# Tuning a minibinder against a NUDIX protein

The target is a NUDIX domain-containing protein from Chloroflexota: MSDAGPLARLRVGAYTVCVDAEERILLCRLAPGSTTSFDGHWTLPGGGLEHGEEPRAAALRELEEETGLTGELEELLDVESNRFAYTNREGREVDFHGVRIIYRARITGGALRDEISGSTDACRWFTREELARERLLDLADLAIRLVFGEHARM

The starting binder has 79 residues: DKLTLKEFAEKEGLSKEEEKDLLEKLVEIILAFAKKEIDFKELMKKFKKIASGVVKTEEDFKDLYNVFIDMLEEALELQ

Folding the sequences together gives this model.
């Protein structure tokens, strides 16, 4: 009876921060979904690891799937986590634990293209000035701080 | 089956302006939480204050709560 607690959820994602010689950052736009209001917000290329997948492999796979670009990982920038409990729509308490692994990458090939029928529907290179006019998820904000420092958005 | 924010707003008779204001407020607090600027208790306190300005019944509150949780799950990739 001691294990009748909340539903434990662990999620691990891997992401890439790509910055070019003109100091532009590569982001992907969330596609319209059936359920949400974050469509049109920009985030990093990346996503959840598949079972058994190495984080580095996941980061590069997601980069190609979402942008059409291939890359090489240069360094680990951060490992970020969050945890909280909430009641889901089925009435079940969920104890969520997320881990996000953030790599710096350089682009080595491919051709930039928008993803078809995926979680994102566009990918773009942004200057810092352009970012100030966009809606960003927290992961994109974090990446900007890691690469350009605090107050990078104008 | 999932009720979107737009569908909630239509069901409750909100104007387009009211729908946009509600969306912006919910997005703002979710992102503040995701950035660790507020904790989960403060997030829920802010959500309840926003909801109190919109909902008329306990059923409306449950509907908006579920919309809010779906938004939170999407923003933080809880799936």
């Amino acid at each position: 009876m001691s294990d009748a607690g909340p539903l434990a959820r662990l999620r691990v994602g891997a992401y890439t921060v790509c910055v070019d010689a003109e100091e532009r950052i590569l982001l992907c736009r969330l596609a319209p979904g059936s359920t949400t209001s974050f469509d049109g917000h920009w985030t990093l290329p990346g996503g959840g690891l598949e079972h058994g997948e190495e984080p580095r492999a996941a980061a590069l796979r997601e980069l190609e799937e979402e942008t059409g670009l291939t890359g090489e990982l240069e360094e680990l920038l951060d490992v970020e986590s969050n945890r909280f409990a909430y009641t889901n729509r089925e009435g079940r308490e969920v104890d969520f634990h997320g881990v996000r692994i953030i790599y710096r990458a350089r682009i080595t090939g491919g051709a930039l293209r928008d993803e078809i029928s995926g979680s994102t529907d566009a990918c773009r290179w942004f200057t810092r000035e352009e970012l100030a006019r966009e809606r960003l998820l927290d992961l994109a904000d974090l990446a900007i701080r890691l690469v350009f420092g605090e107050h990078a958005r104008m | 089956d999932k009720l979107t924010l737009k569908e909630f707003a239509e069901k409750e008779g909100l104007s387009k302006e009211e729908e946009k204001d509600l969306l912006e407020k919910l997005v703002e607090i979710i992102l503040a939480f995701a950035k660790k600027e507020i904790d989960f208790k403060e997030l829920m306190k802010k959500f309840k204050k926003i909801a109190s300005g919109v909902v008329k019944t306990e059923e409306d509150f449950k509907d908006l709560y579920n919309v809010f949780i779906d938004m939170l799950e999407e923003a933080l990739e809880l799936q």

The site spans a strand surface carrying target F84, Y86 and F96, a loop around F38, and the region from L137 to D141. The binder meets it mainly with its second and fourth helices. Every structure and binding outcome here is computed, not measured in a laboratory.

Each candidate adds mutations to the best design so far and is compared with it. Residues belong to the binder unless marked as the target's.

## T to A at position 4, L to W at 23, L to E at 31, L to A at 76

Does predicted binding drop with these mutations? Yes, it drops. E31 trades leucine's packing against target F38 and L137 for polar contacts with target H41 and R135, and the binder shifts. Lost hydrophobic contact may outweigh the new salt bridge, though no mutation is tested alone.

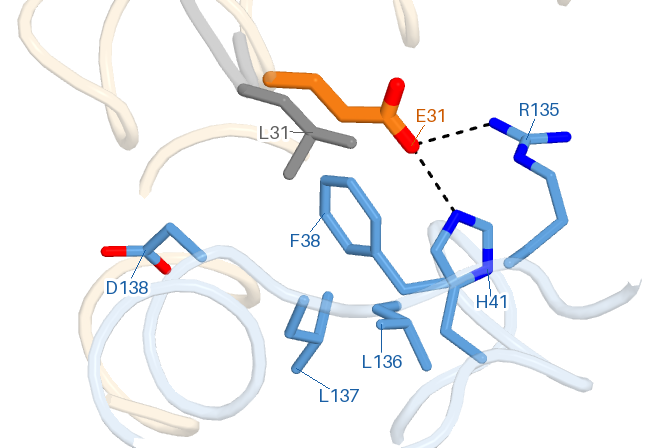
L to E at position 31 near target F38, H41 and R135, with the old side chain gray, the new one orange and target residues blue. In every panel, a dashed line is a polar contact in that particular model; some don't hold up in repeat predictions, and the text doesn't count them.

## L to Y at position 23, E to R at 74, E to A at 77, L to I at 78

Does this set reduce binding? No, computed binding holds. A77 gives up a salt bridge to target R11, while R74 forms one with target D39, and I78 moves from target F84 and F96 toward R11 and R100. Gains and losses may cancel, and the starting design stays.

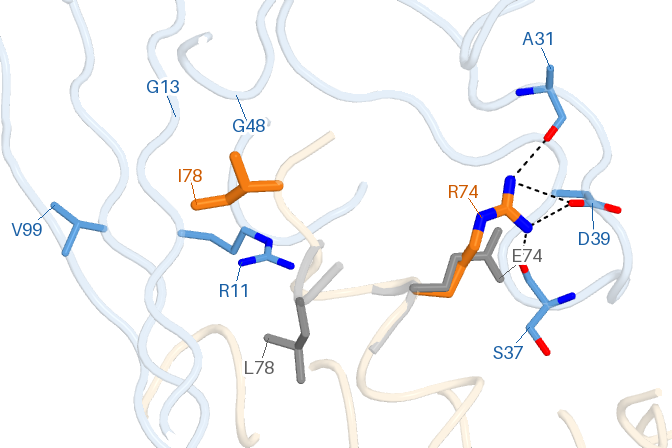
L to I at position 78 and E to R at 74, with target R11, S37 and D39.

## L to F at position 5, K to E at 35, L to K at 72

Would this candidate outcompete the best design so far? No, it is predicted to lose badly, and its placement on the target is uncertain. Plausibly, E35 is repelled by target D141, the lysine's former partner, while K72 brings charge where leucine lay against target F84.

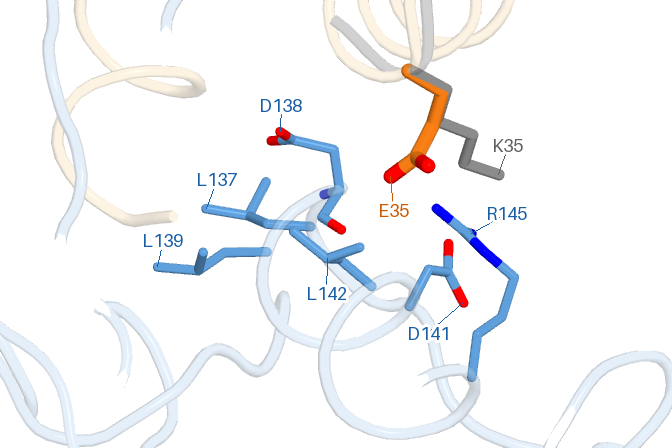
K to E at position 35, with target D138 and D141.

## V to L at position 27, Y to F at 65, L to A at 76, Q to M at 79

Could these mutations boost binding? No, predicted binding falls sharply. F65 lacks the hydroxyl that bonded to the backbone of target T87, and K36 loses its salt bridge to target E80. A76 still touches target F84, but probably buries less surface.

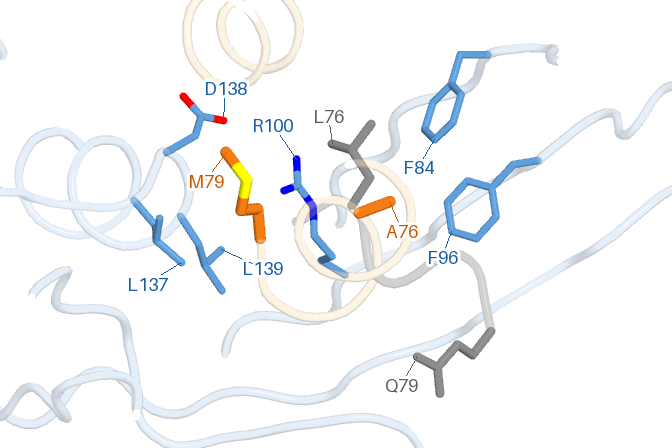
Q to M at position 79 and L to A at 76, with target F84, F96 and D138.

## I to K at position 30, L to Y at 31, Y to K at 65, L to I at 78

True or false: this candidate binds less well. False; it is predicted to bind about as well, and is set aside. K30 and K65 let go of the target, while Y31 rests against target H41 and L137. The binder shifts, and fresh contacts, including K36 with target F84, may compensate.

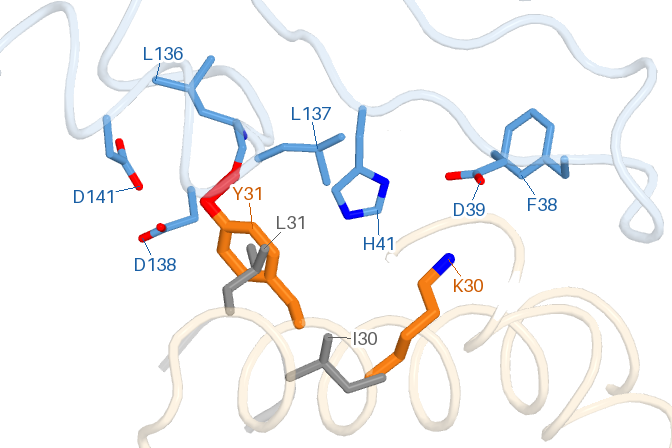
L to Y at position 31 and I to K at 30, with target F38, H41 and L137.

## L to T at position 31, M to W at 71, E to F at 74, L to H at 76

Do these mutations help or harm? They harm predicted binding severely, leaving no reliable bound arrangement. The bulky W71 and F74 may crowd the target loop from T36 to F38, while T31 and H76 replace leucines that covered hydrophobic target residues.

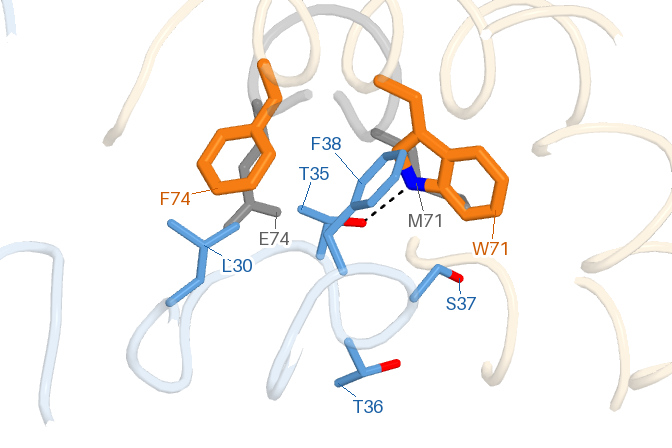
E to F at position 74 and M to W at 71, with target T36, S37 and F38.

## L to V at position 3, K to E at 36, L to F at 72, L to N at 76

Does binding drop for this candidate? Yes, the prediction is weaker. F72 adds contact with target Y86, but E36 loses the lysine's links to target E80 and S81. Polar N76 may also be a poor match for target F84 and F96.

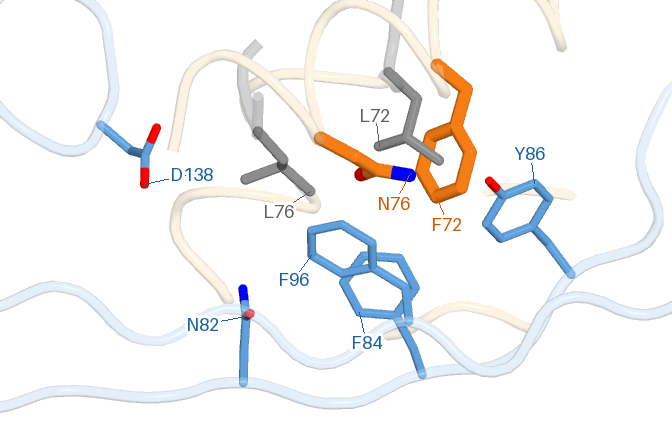
L to N at position 76 and L to F at 72, with target F84, Y86 and F96.

## K to R at position 35, A to G at 75, Q to N at 79

Does this trio reduce binding? No, it increases predicted binding, and all three mutations carry forward. Q79 only grazed target R11, whereas N79 hydrogen-bonds to target R11, Y15, T43 and D138. R35 keeps the salt bridge to target D141 and adds a bond to that chain's L136 backbone. G75 eases off target F38, so the new polar contacts are the likelier source of the gain.

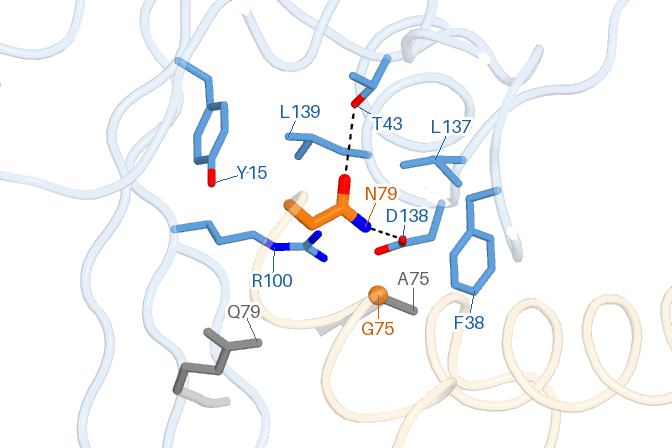
Q to N at position 79 and A to G at 75, with target Y15, F38, T43 and D138.

## K to H at position 2, L to M at 3, L to Q at 31, M to I at 71

Would this candidate outcompete the best design so far? Yes, it is predicted to, and its mutations are kept. I71 touches target F38 as well as S37, where methionine reached only S37. Q31 preserves contact with target F38 and L137, and H2 and M3 stay near target R89. Such small differences do not clearly explain the gain.

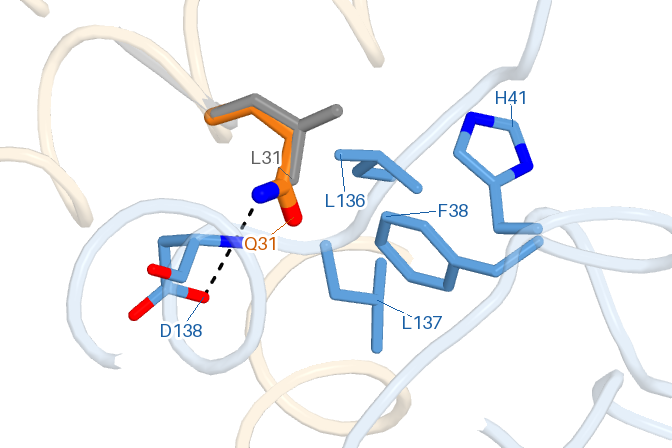
L to Q at position 31, with target F38 and L137.

## D to S at position 1, K to Q at 36, E to I at 77

Could these changes strengthen binding? No, they are expected to weaken it. S1 loses a backbone hydrogen bond to target R89, and neutral Q36 cannot form the salt bridge with target E80. I77 leans against target R11 instead of hydrogen-bonding to it. These losses may add up.

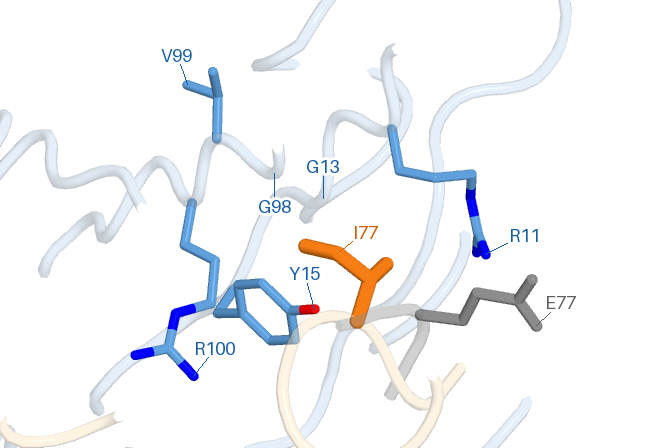
E to I at position 77, with target R11 and R100.

## L to M at position 23, R to F at 35, E to L at 73, E to A at 77

True or false: these mutations weaken binding. False; modelled binding is about level, and they are not kept. F35 gives up the salt bridge but lies against target L137, D138 and D141. L73 leaves target Y86 for F84 and F96. Added packing may offset the lost polar bonds.

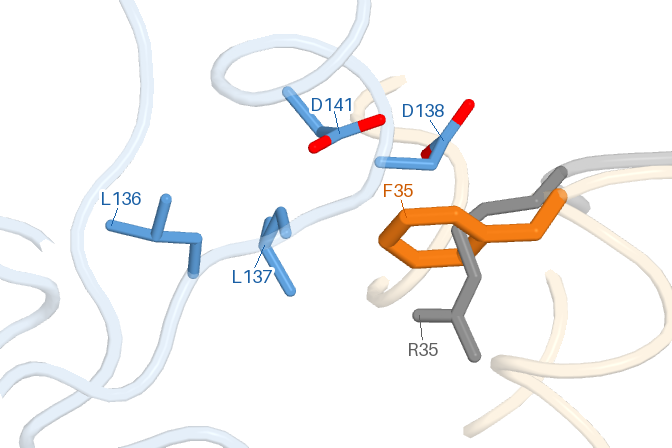
R to F at position 35, with target L137, D138 and D141.

## K to R at position 36, D to G at 70, E to M at 74, E to A at 77

Do these mutations help or harm? They do great harm to predicted binding. M74 cannot reproduce glutamate's hydrogen bonds to target T36 and S37. G70 loses the salt bridge to target R89, and R36 loses the one to target E80. A77 is a less likely culprit, having appeared in evenly matched candidates.

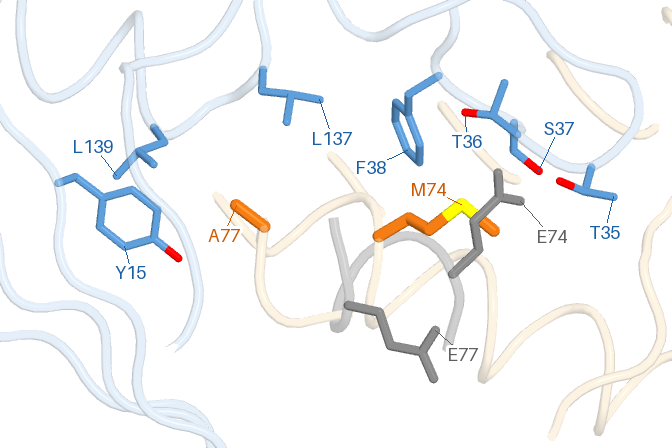
E to M at position 74 and E to A at 77, with target Y15, T36 and S37.

## K to E at position 41, D to E at 60, E to I at 77

Does binding fall here? No, the prediction holds steady, so nothing is adopted. Positions 41 and 60 make no lasting target contact before or after. I77 again settles against target R11 and R100, suggesting that it alone does not explain the earlier loss.

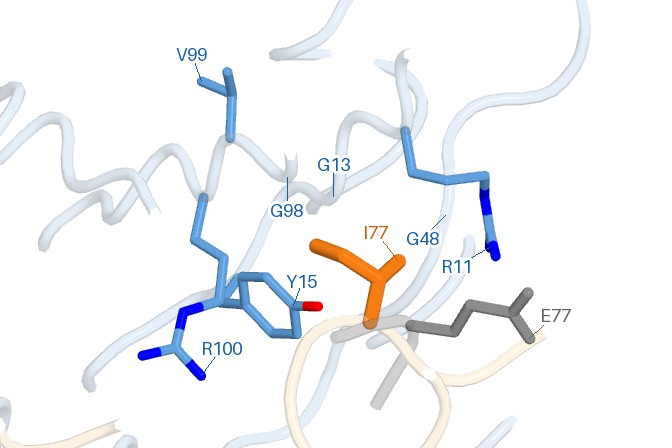
E to I at position 77, with target R11 and R100.

## E to D at position 28, A to Q at 32, K to Q at 36

Does this combination reduce binding? No, computed binding holds, and the best design so far stays. Positions 28 and 32 remain off the interface. This time Q36 hydrogen-bonds to target E80 as well as the target's S81 backbone, which may stand in for the salt bridge.

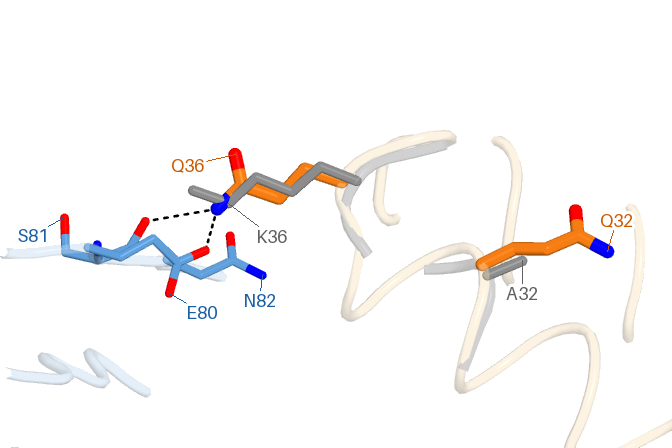
K to Q at position 36 and A to Q at 32, with target E80 and S81.

## F to W at position 40, E to P at 73, E to K at 74, L to P at 76

Would this candidate beat the best design so far? No, it is predicted to lose heavily, with no dependable placement. Prolines probably disrupt the fourth helix, where E73 met target Y86 and L76 met target F84 and F96. W40 and K74 also replace well-connected residues.

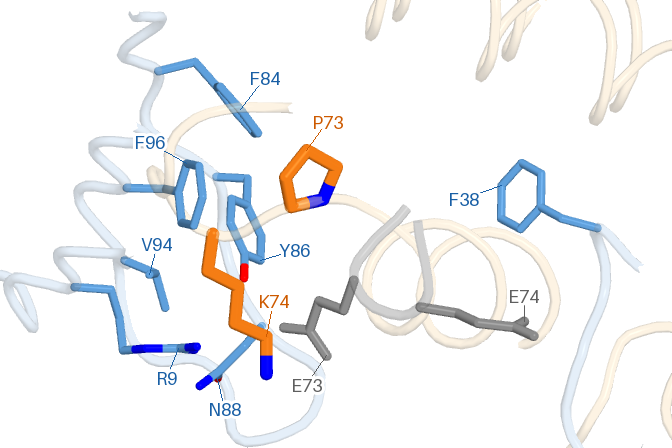
E to K at position 74 and E to P at 73, with target F38, F84 and Y86.

## R to Q at position 35, E to Q at 74, L to M at 76, E to R at 77

Could this set boost binding? No, predicted binding falls steeply. R77 gains a salt bridge to target E66, but the binder shifts. Q35 keeps only a neutral bond to target D141, Q74 loses target T36, M76 leaves target F84 and F96, and N79 releases target R11 and Y15. The new contacts apparently cannot repay those losses.

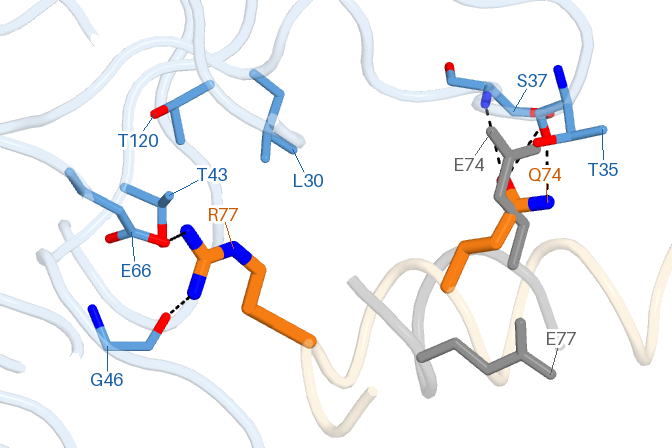
E to Q at position 74 and E to R at 77, with target S37, T43 and E66.

## What this target wants

The best design overall carries H2, M3, Q31, R35, I71, G75 and N79, and its interface is predicted with confidence: DHMTLKEFAEKEGLSKEEEKDLLEKLVEIIQAFARKEIDFKELMKKFKKIASGVVKTEEDFKDLYNVFIDILEEGLELN

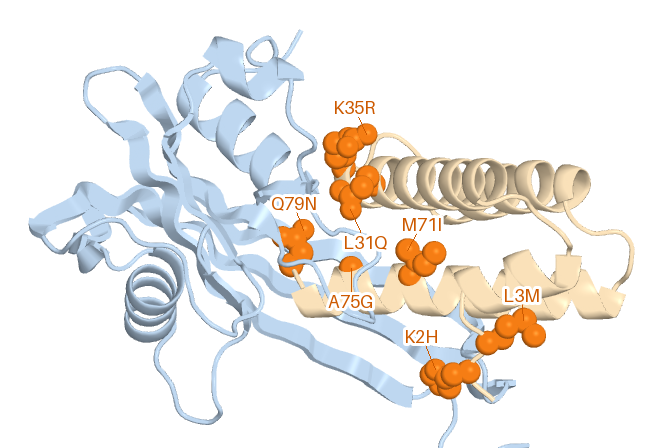
The final complex, with the target pale blue, the binder pale orange and side chains that differ from the start as orange spheres.

The predictions favor hydrophobic cover for target F84, Y86 and F96, supplied by F33, F40, I69, L72 and L76. Every candidate replacing L76 fares worse, though always alongside other mutations. Target F38 is covered by V27, Q31, I71 and L78.

Around that core, they favor matched polar partners: R35 for target D141, K36 for E80, D70 for R89, E74 for T36 and S37, and N79 for R11, Y15 and D138. There is some latitude, since F35, Q36, and A or I at 77 all appear in evenly matched candidates.

Since mutations come in groups, the cautions are inferences. The predictions argue against acidic residues at 35 and 36, charge at 72, large aromatics together at 71 and 74, prolines in the fourth helix, and giving up several polar anchors at once.